The surface covered by this binder was a patch of helices, strands and loops, with aromatic and aliphatic side chains lying among charged ones. It belongs to a Burkholderia protein, the Activator of Hsp90 ATPase homologue 1/2-like C-terminal domain-containing protein. Every structure and outcome here was predicted by computer, and none was measured at the bench.

Target sequence, possibly a single domain: MADPAYVYVTYIASTPERVFDALTNAELTKEYWCRHRNASPDWKPGSRWEHQDYDDPRTVDLVGDVIENDSPSRLVISWRFPTGSEDTRVTFAVEPFMDDAVRLTVKHENLVPDSDMDRGIRMGWPVVLSSLKTLLETGRPLAMTARRWHGDVEKK

Starting minibinder, 66 residues: EEIILSDRYLEYKGQRFYVSREVIEALKRGDIEEAFKGFKSPFQYFMLKDIIDRYLAKGRKIRIRR

Predicted starting complex, target first:
């Protein structure tokens, strides 16, 4: 049996360059990812990346390495908790689709079934990626991810 | 297999989850609903809420590191 994988596919009225930029540009991830940033020295293979609190970069939620960068088409990173041993892999595939859209495919692999990482990413990806799409199509992210996450906001 | 609280993080199964001081203080006093309001991102929220809910459902206590 192959390891379990998570796959999320969405179609965005944008360009490959804008979609790819939204994955790696801290000023964009701040907008749609609850004031967090994806930070790397250069996003080149072998460099580290971190998912940091935008206002306090010493607070790091996720870490990994850049495995592949074929901008604007493909980004592959490893993805783990800062002190954890569960080293998962995320592939972002960014493809022109039908002349007026981009198909963004996010594949998250090497997940241990029913682990804390597995459970968390299955709920987290749809929220964040839906907000990314909304930001690129309308100029504003979903309200629930435009600011630091707060449980009460979910329930309105 | 215990949830252990430090000043800056929650530790579980050898993994440290950095959360705000407000979350830590709420967890120390047993105010679980208030703690959940302080998680910073949907990834952290869904993961940590699930961890804590399942842990407490087993009747276990959160331990505070000295």
């Amino acid at each position: 049996m192959a390891d379990p994988a998570y796959v999320y596919v969405t179609y965005i009225a944008s360009t490959p360059e804008r979609v790819f930029d939204a994955l790696t540009n801290a000023e964009l991830t701040k907008e749609y990812w609850c004031r967090h940033r994806n930070a790397s020295p250069d996003w080149k293979p072998g460099s580290r990346w971190e998912h940091q609190d935008y206002d306090d970069p010493r607070t790091v939620d996720l870490v990994g390495d850049v495995i592949e960068n074929d901008s604007p088409s493909r980004l592959v990173i490893s993805w783990r908790f800062p002190t954890g041993s569960e080293d998962t892999r995320v592939t972002f595939a960014v493809e022109p689709f039908m002349d007026d859209a981009v198909r963004l495919t996010v594949k998250h692999e090497n997940l241990v079934p029913d682990s804390d990482m597995d459970r968390g990413i299955r709920m987290g990806w749809p929220v964040v990626l839906s907000s990314l799409k909304t930001l690129l199509e309308t100029g504003r992210p979903l309200a629930m991810t435009a600011r630091r996450w707060h449980g009460d906001v979910e329930k309105k | 297999e215990e949830i252990i609280l430090s000043d800056r993080y929650l530790e579980y199964k050898g993994q440290r989850f950095y959360v705000s001081r407000e979350v830590i203080e709420a967890l120390k006093r047993g105010d679980i609903e208030e703690a959940f309001k302080g998680f910073k991102s949907p990834f952290q929220y869904f993961m940590l809420k699930d961890i804590i809910d399942r842990y407490l459902a087993k009747g276990r206590k959160i331990r505070i590191r000295r």

The starting design laid its third helix across the target's helical residues, with its second strand beside the target's Phe81 to Gly84 loop. Each variant was built on the best design so far, called the template, and compared with it. Mutations always refer to the binder.

The first variant put asparagine in place of Arg16 and glutamine in place of Arg54, and it ranked worse. Strand residue Arg16 had made a backbone hydrogen bond to the target's Thr83, while Arg54 sat near the like-charged target Arg119. The variant could not be placed reliably, so the contacts offered no explanation.

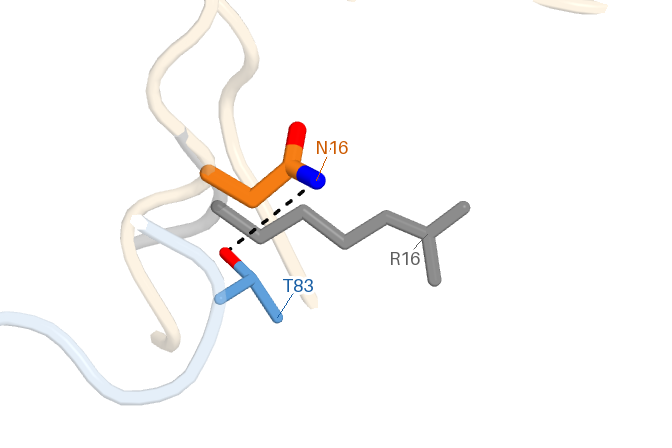
Asparagine in place of Arg16 near Thr83, with the old side chain gray, the new one orange and target residues blue. Each close-up shows one of several predicted models, with close polar atoms joined by dashes; the text counts only contacts that most of the models share.

With methionine in place of Phe39 and histidine in place of Phe43, predicted binding was reduced. Loop residue Phe39 had only grazed the target, but Phe43, on the third helix, had nestled among the target's Trp33, Trp79, Ile121, Gly124, Trp125 and Val128. The new pose was uncertain, but a polar ring probably suited that greasy pocket poorly.

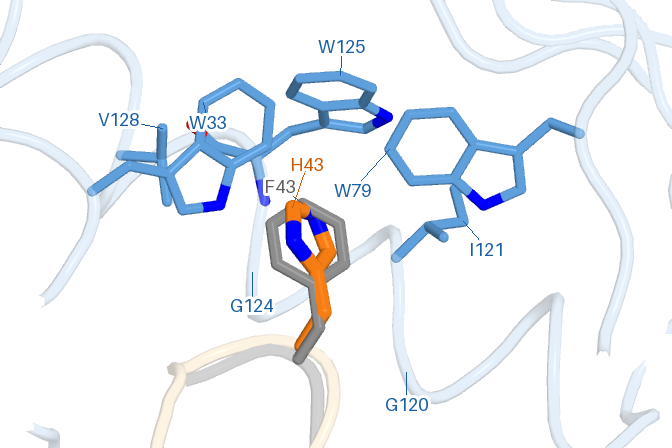
Histidine in place of Phe43, among target Trp33, Trp79 and Trp125.

Methionine in place of Phe17, valine in place of Phe43 and tyrosine in place of Phe46 were together computed to be unfavorable. Phe17 had rested on the target's Phe81, and Phe46 on its Met123 and Val127. No dependable pose emerged; valine may have underfilled the pocket, though any of these mutations could have contributed.

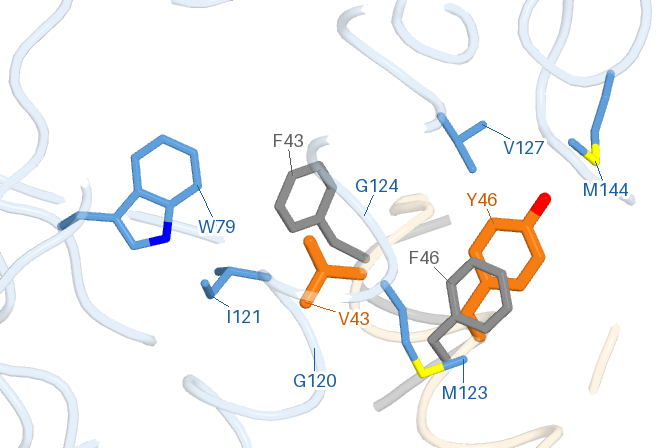
Valine in place of Phe43 and tyrosine in place of Phe46, near target Trp79, Met123 and Val127.

A variant with glutamate in place of Ser41, tyrosine in place of Phe43 and phenylalanine in place of Asp50 ranked worse, with no trustworthy pose. It gave up Asp50's salt bridge to the target's Arg119, charged a lightly contacting loop position and added a hydroxyl to the pocket-filling ring. These effects could not be separated.

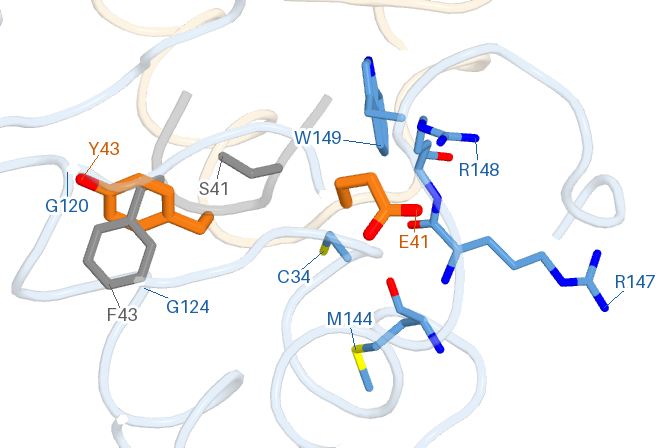
Tyrosine in place of Phe43 and glutamate in place of Ser41, near target Cys34, Gly124 and Trp149.

Proline in place of Ser41 and isoleucine in place of Pro42 reduced predicted binding. Pro42, early in the third helix, had touched the target's Cys34, Val127 and Trp149. The pose was unresolved, but moving the rigid proline back one position may have disturbed the entry into the helix.

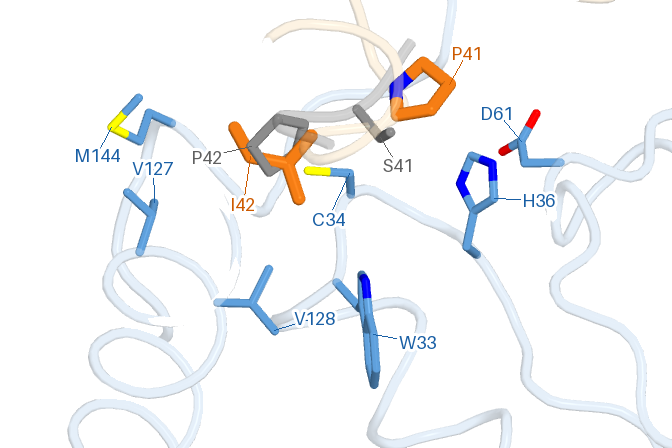
Isoleucine in place of Pro42 and proline in place of Ser41, near target Cys34, His36 and Val127.

Glutamate in place of Lys40, aspartate in place of Pro42 and leucine in place of Gln44 ranked worse, leaving the pose in doubt. Loop residue Lys40 had formed a salt bridge with the target's Asp53 and a backbone hydrogen bond with its Trp149; Gln44 had merely brushed its Asp61. Reversing one charge and setting another against nonpolar residues were plausible costs.

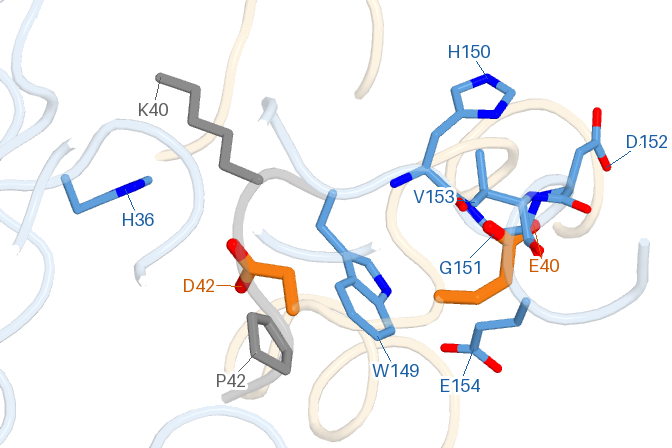
Glutamate in place of Lys40 and aspartate in place of Pro42, overlaid on the template's pose near target His36 and Trp149.

Proline in place of Ser41, this time with leucine in place of Pro42, was computed to be unfavorable. Again no convincing complex formed. Both variants with Pro41 had lost a small hydroxyl side chain near the target's Cys34 and His36, but both had also lost Pro42, so the cause remained open.

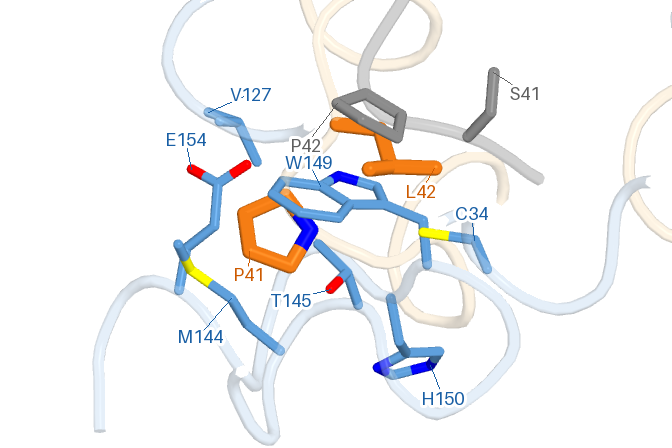
Leucine in place of Pro42 and proline in place of Ser41, overlaid on the template's pose near target Cys34, Val127 and Trp149.

Predicted binding fell with glutamate in place of Phe43 and threonine in place of Ile51. Ile51, farther along the helix, had leaned on the target's Asp116. The placement was unreliable, but burying a carboxylate among the target's tryptophans seemed the likelier problem.

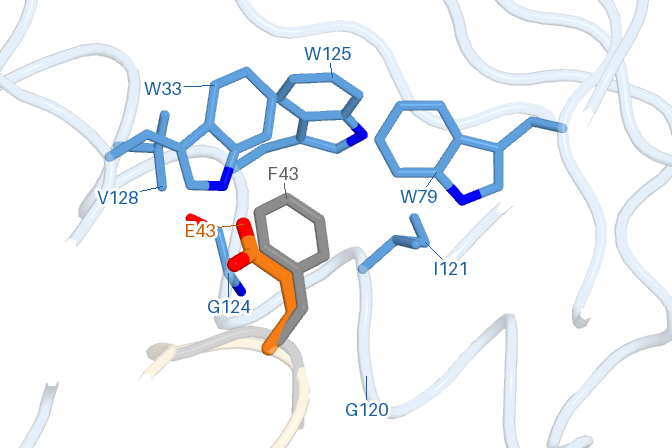
Glutamate in place of Phe43, overlaid on the template's pose among target Trp33, Trp79 and Trp125.

Methionine in place of Phe39, leucine in place of Pro42 and leucine in place of Met47 ranked far better, and this variant became the template. Leu42 kept proline's partners and also reached the target's Gly124, suggesting a fuller hydrophobic fit. Leu47 stayed against target Phe81 and Asp116, and Met39 remained peripheral. The binder's Ser41 gained a hydrogen bond to target Asp61 and contact with His36, while its Lys40 traded the Asp53 salt bridge for contact with target Arg148. No single mutation could take the credit, but the result cast suspicion on Pro41 and His43, the earlier companions of Leu42 and Met39.

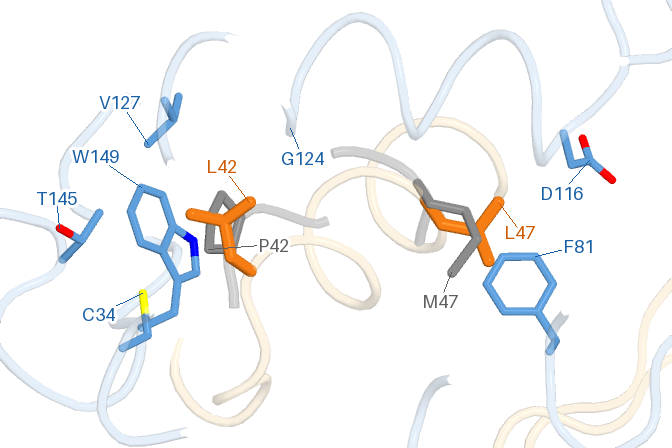
Leucine in place of both Pro42 and Met47, near target Phe81, Asp116, Val127 and Trp149.

Leucine in place of Tyr18 and serine in place of Phe43 greatly reduced predicted binding, and no credible pose remained. Strand residue Tyr18 had only skimmed the target's Thr83. The more probable cause was serine leaving the aromatic pocket largely empty.

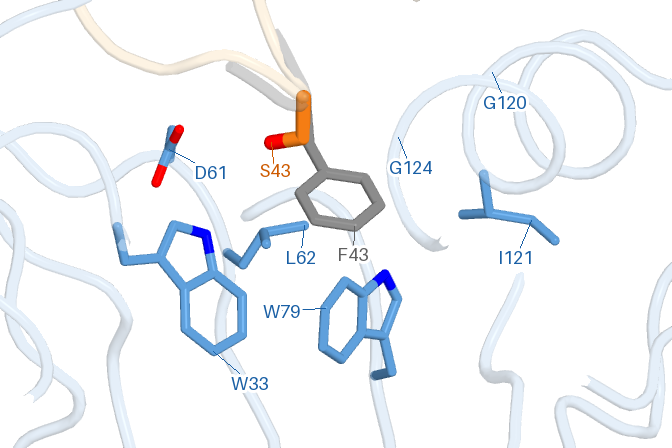
Serine in place of Phe43, overlaid on the template's pose near target Trp33, Leu62 and Trp79.

The variant with leucine in place of Phe36 and alanine in place of Phe46 ranked far worse and had no settled pose. Phe36, on the second helix, had hardly met the target, whereas Phe46 had covered its Met123, Gly124 and Val127. A methyl group presumably could not stand in for that broad ring.

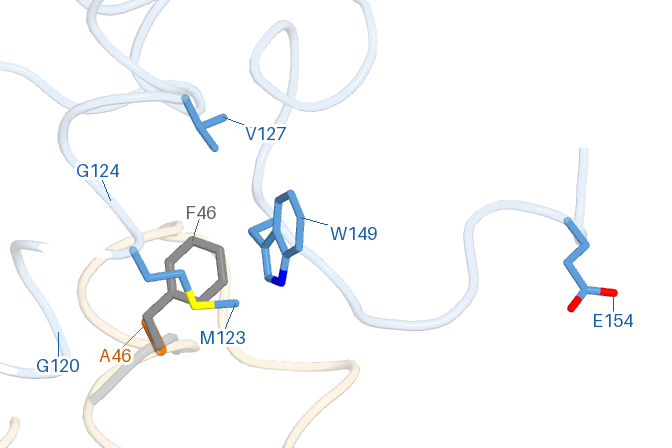
Alanine in place of Phe46, facing target Met123, Gly124 and Val127.

Glutamate in place of Lys40 with asparagine in place of Leu42 was computed to be strongly unfavorable. Lys40 had lain against the target's Arg148, and Leu42 against nonpolar residues including Val127 and Trp149. The pose was again doubtful, as when Glu40 had accompanied Asp42, and either the acid or the lost hydrophobic contact could have been responsible.

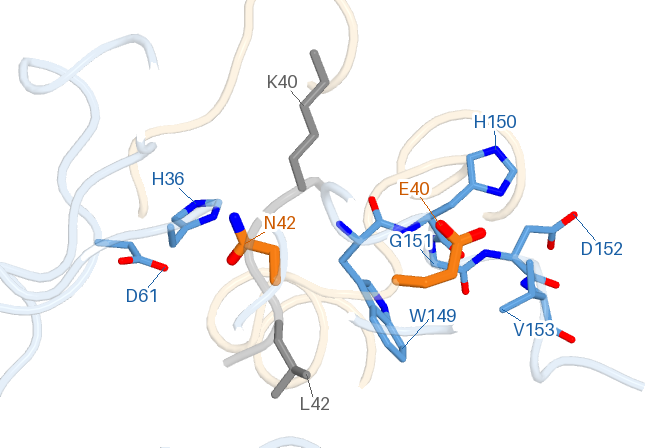
Asparagine in place of Leu42 and glutamate in place of Lys40, overlaid on the template's pose near target His36, Asp61 and Trp149.

Tryptophan in place of Tyr12 and tyrosine in place of Lys37 greatly improved predicted binding, and both were carried forward. On the first strand, Trp12 hydrogen-bonded to the target's Asp116, which tyrosine had scarcely reached. On the second helix, Tyr37 lay against target His150 and Lys155, whereas lysine had touched Asp152. The binder's Leu42 also gained target Val128. The rings may have secured opposite edges of the site, though neither was tested alone.

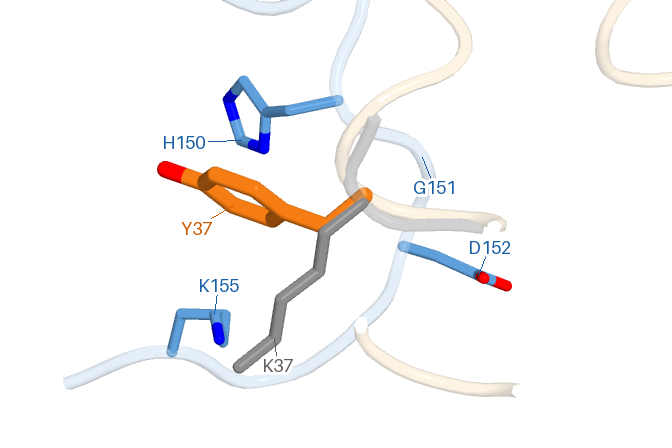
Tyrosine in place of Lys37, beside target His150, Asp152 and Lys155.

Glutamine in place of Glu33 and serine in place of Asp50 ranked better, giving a new template. Position 33, on the second helix, stayed marginal. Asp50 had paired with the target's Arg119 but also sat near its negative Asp116; Ser50 gave up the salt bridge and hydrogen-bonded to Asp116. Relief of repulsion may have outweighed the lost ion pair. Meanwhile the binder's Phe46 gained target Gly120, and its Leu42 lost target Cys34.

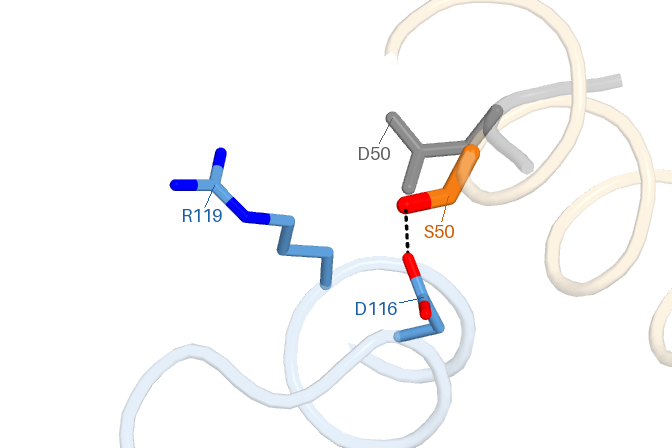
Serine in place of Asp50, beside target Asp116 and Arg119.

With lysine in place of Tyr37 and serine in place of Tyr45, predicted binding was sharply reduced. Tyr45, on the third helix, had spanned the target's Trp149, Gly151 and Asp152, hydrogen-bonding to the Asp152 backbone. Ser45 reached only Trp149, albeit with a hydrogen bond, and Lys37 made just glancing contacts. Neighboring packing also shifted. Small or flexible side chains apparently covered this loop less well than rings.

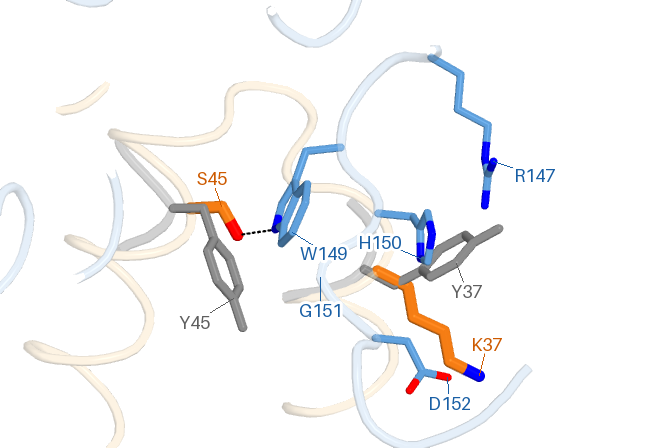
Lysine in place of Tyr37 and serine in place of Tyr45, along target Trp149 to Asp152.

Isoleucine in place of Leu42 and arginine in place of Lys49 left predicted binding about unchanged, so the template stayed. Ile42 kept leucine's partners and added the target's Cys34. Arg49 formed a salt bridge with target Asp152 where lysine had no lasting contact, while the binder's Phe43 lost target Val128. Extra contacts thus brought no evident gain, but isoleucine appeared tolerable alongside Ser41.

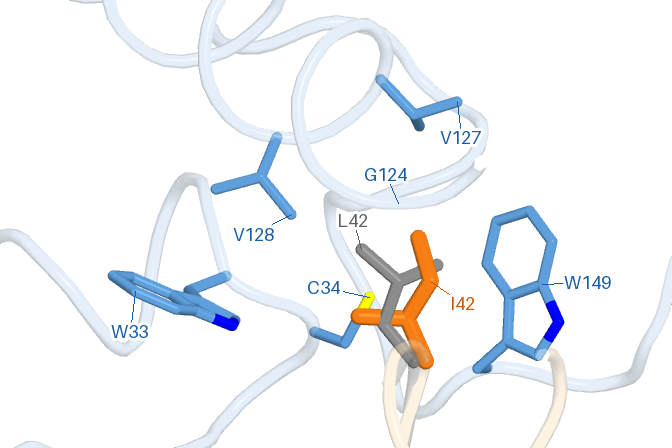
Isoleucine in place of Leu42, among target Cys34, Val127, Val128 and Trp149.

Tryptophan in place of both Phe36 and Tyr37, with methionine in place of Ile51, ranked far worse. Trp36 reached the target's Val153, Trp37 touched its His150 and Lys155, and Met51 stayed on its Asp116. The binder's Leu42 lost target Val128, but these modest changes did not explain so large a drop.

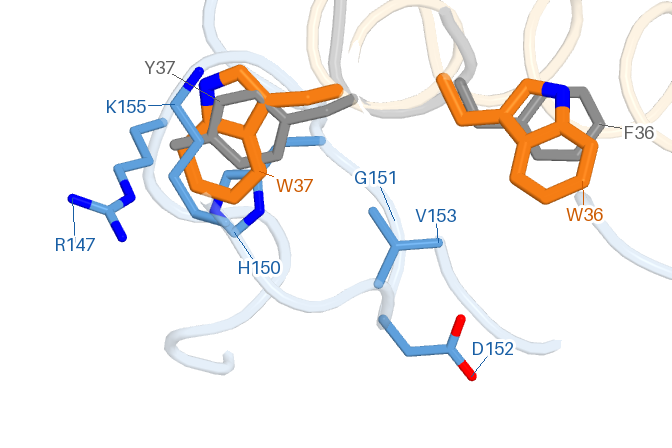
Tryptophan in place of both Phe36 and Tyr37, near target His150, Val153 and Lys155.

The best design was therefore the template carrying Trp12, Gln33, Tyr37, Met39, Leu42, Leu47 and Ser50. It ranked far better than the start, and its interface was predicted with confidence, although Trp12 no longer figured among its main contacts.

Final sequence: EEIILSDRYLEWKGQRFYVSREVIEALKRGDIQEAFYGMKSLFQYFLLKSIIDRYLAKGRKIRIRR

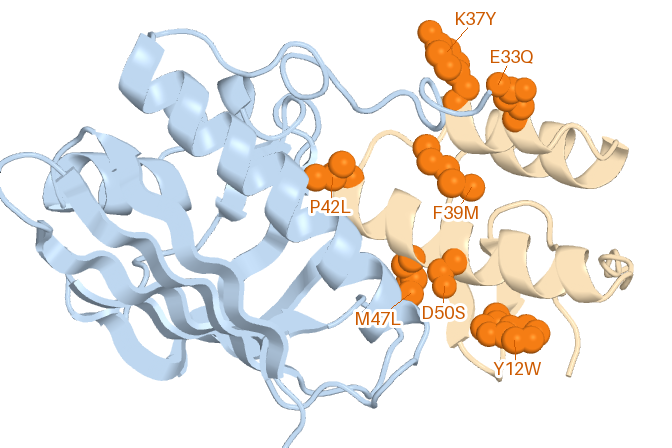
The final complex, with the target pale blue, the binder pale orange and side chains differing from the start as orange spheres.

The predictions favored a hydrophobic face on the binder's third helix: phenylalanine at 43 in the target's tryptophan-lined pocket, phenylalanine at 46 over its Met123 and Val127, leucine or isoleucine at 42, and leucine at 47 against its Phe81. Around that core, they favored tyrosines at 37 and 45 along the target's Trp149 to Asp152 loop, lysine at 40, tryptophan at 12, and serines at 41 and 50 to hydrogen-bond with target Asp61 and Asp116. They disfavored variants with any tested replacement of Phe43, polar residues at 42, glutamate at 40, proline at 41, small side chains at 45 or 46, or paired tryptophans at 36 and 37. Because mutations always came in groups, each preference remained an inference.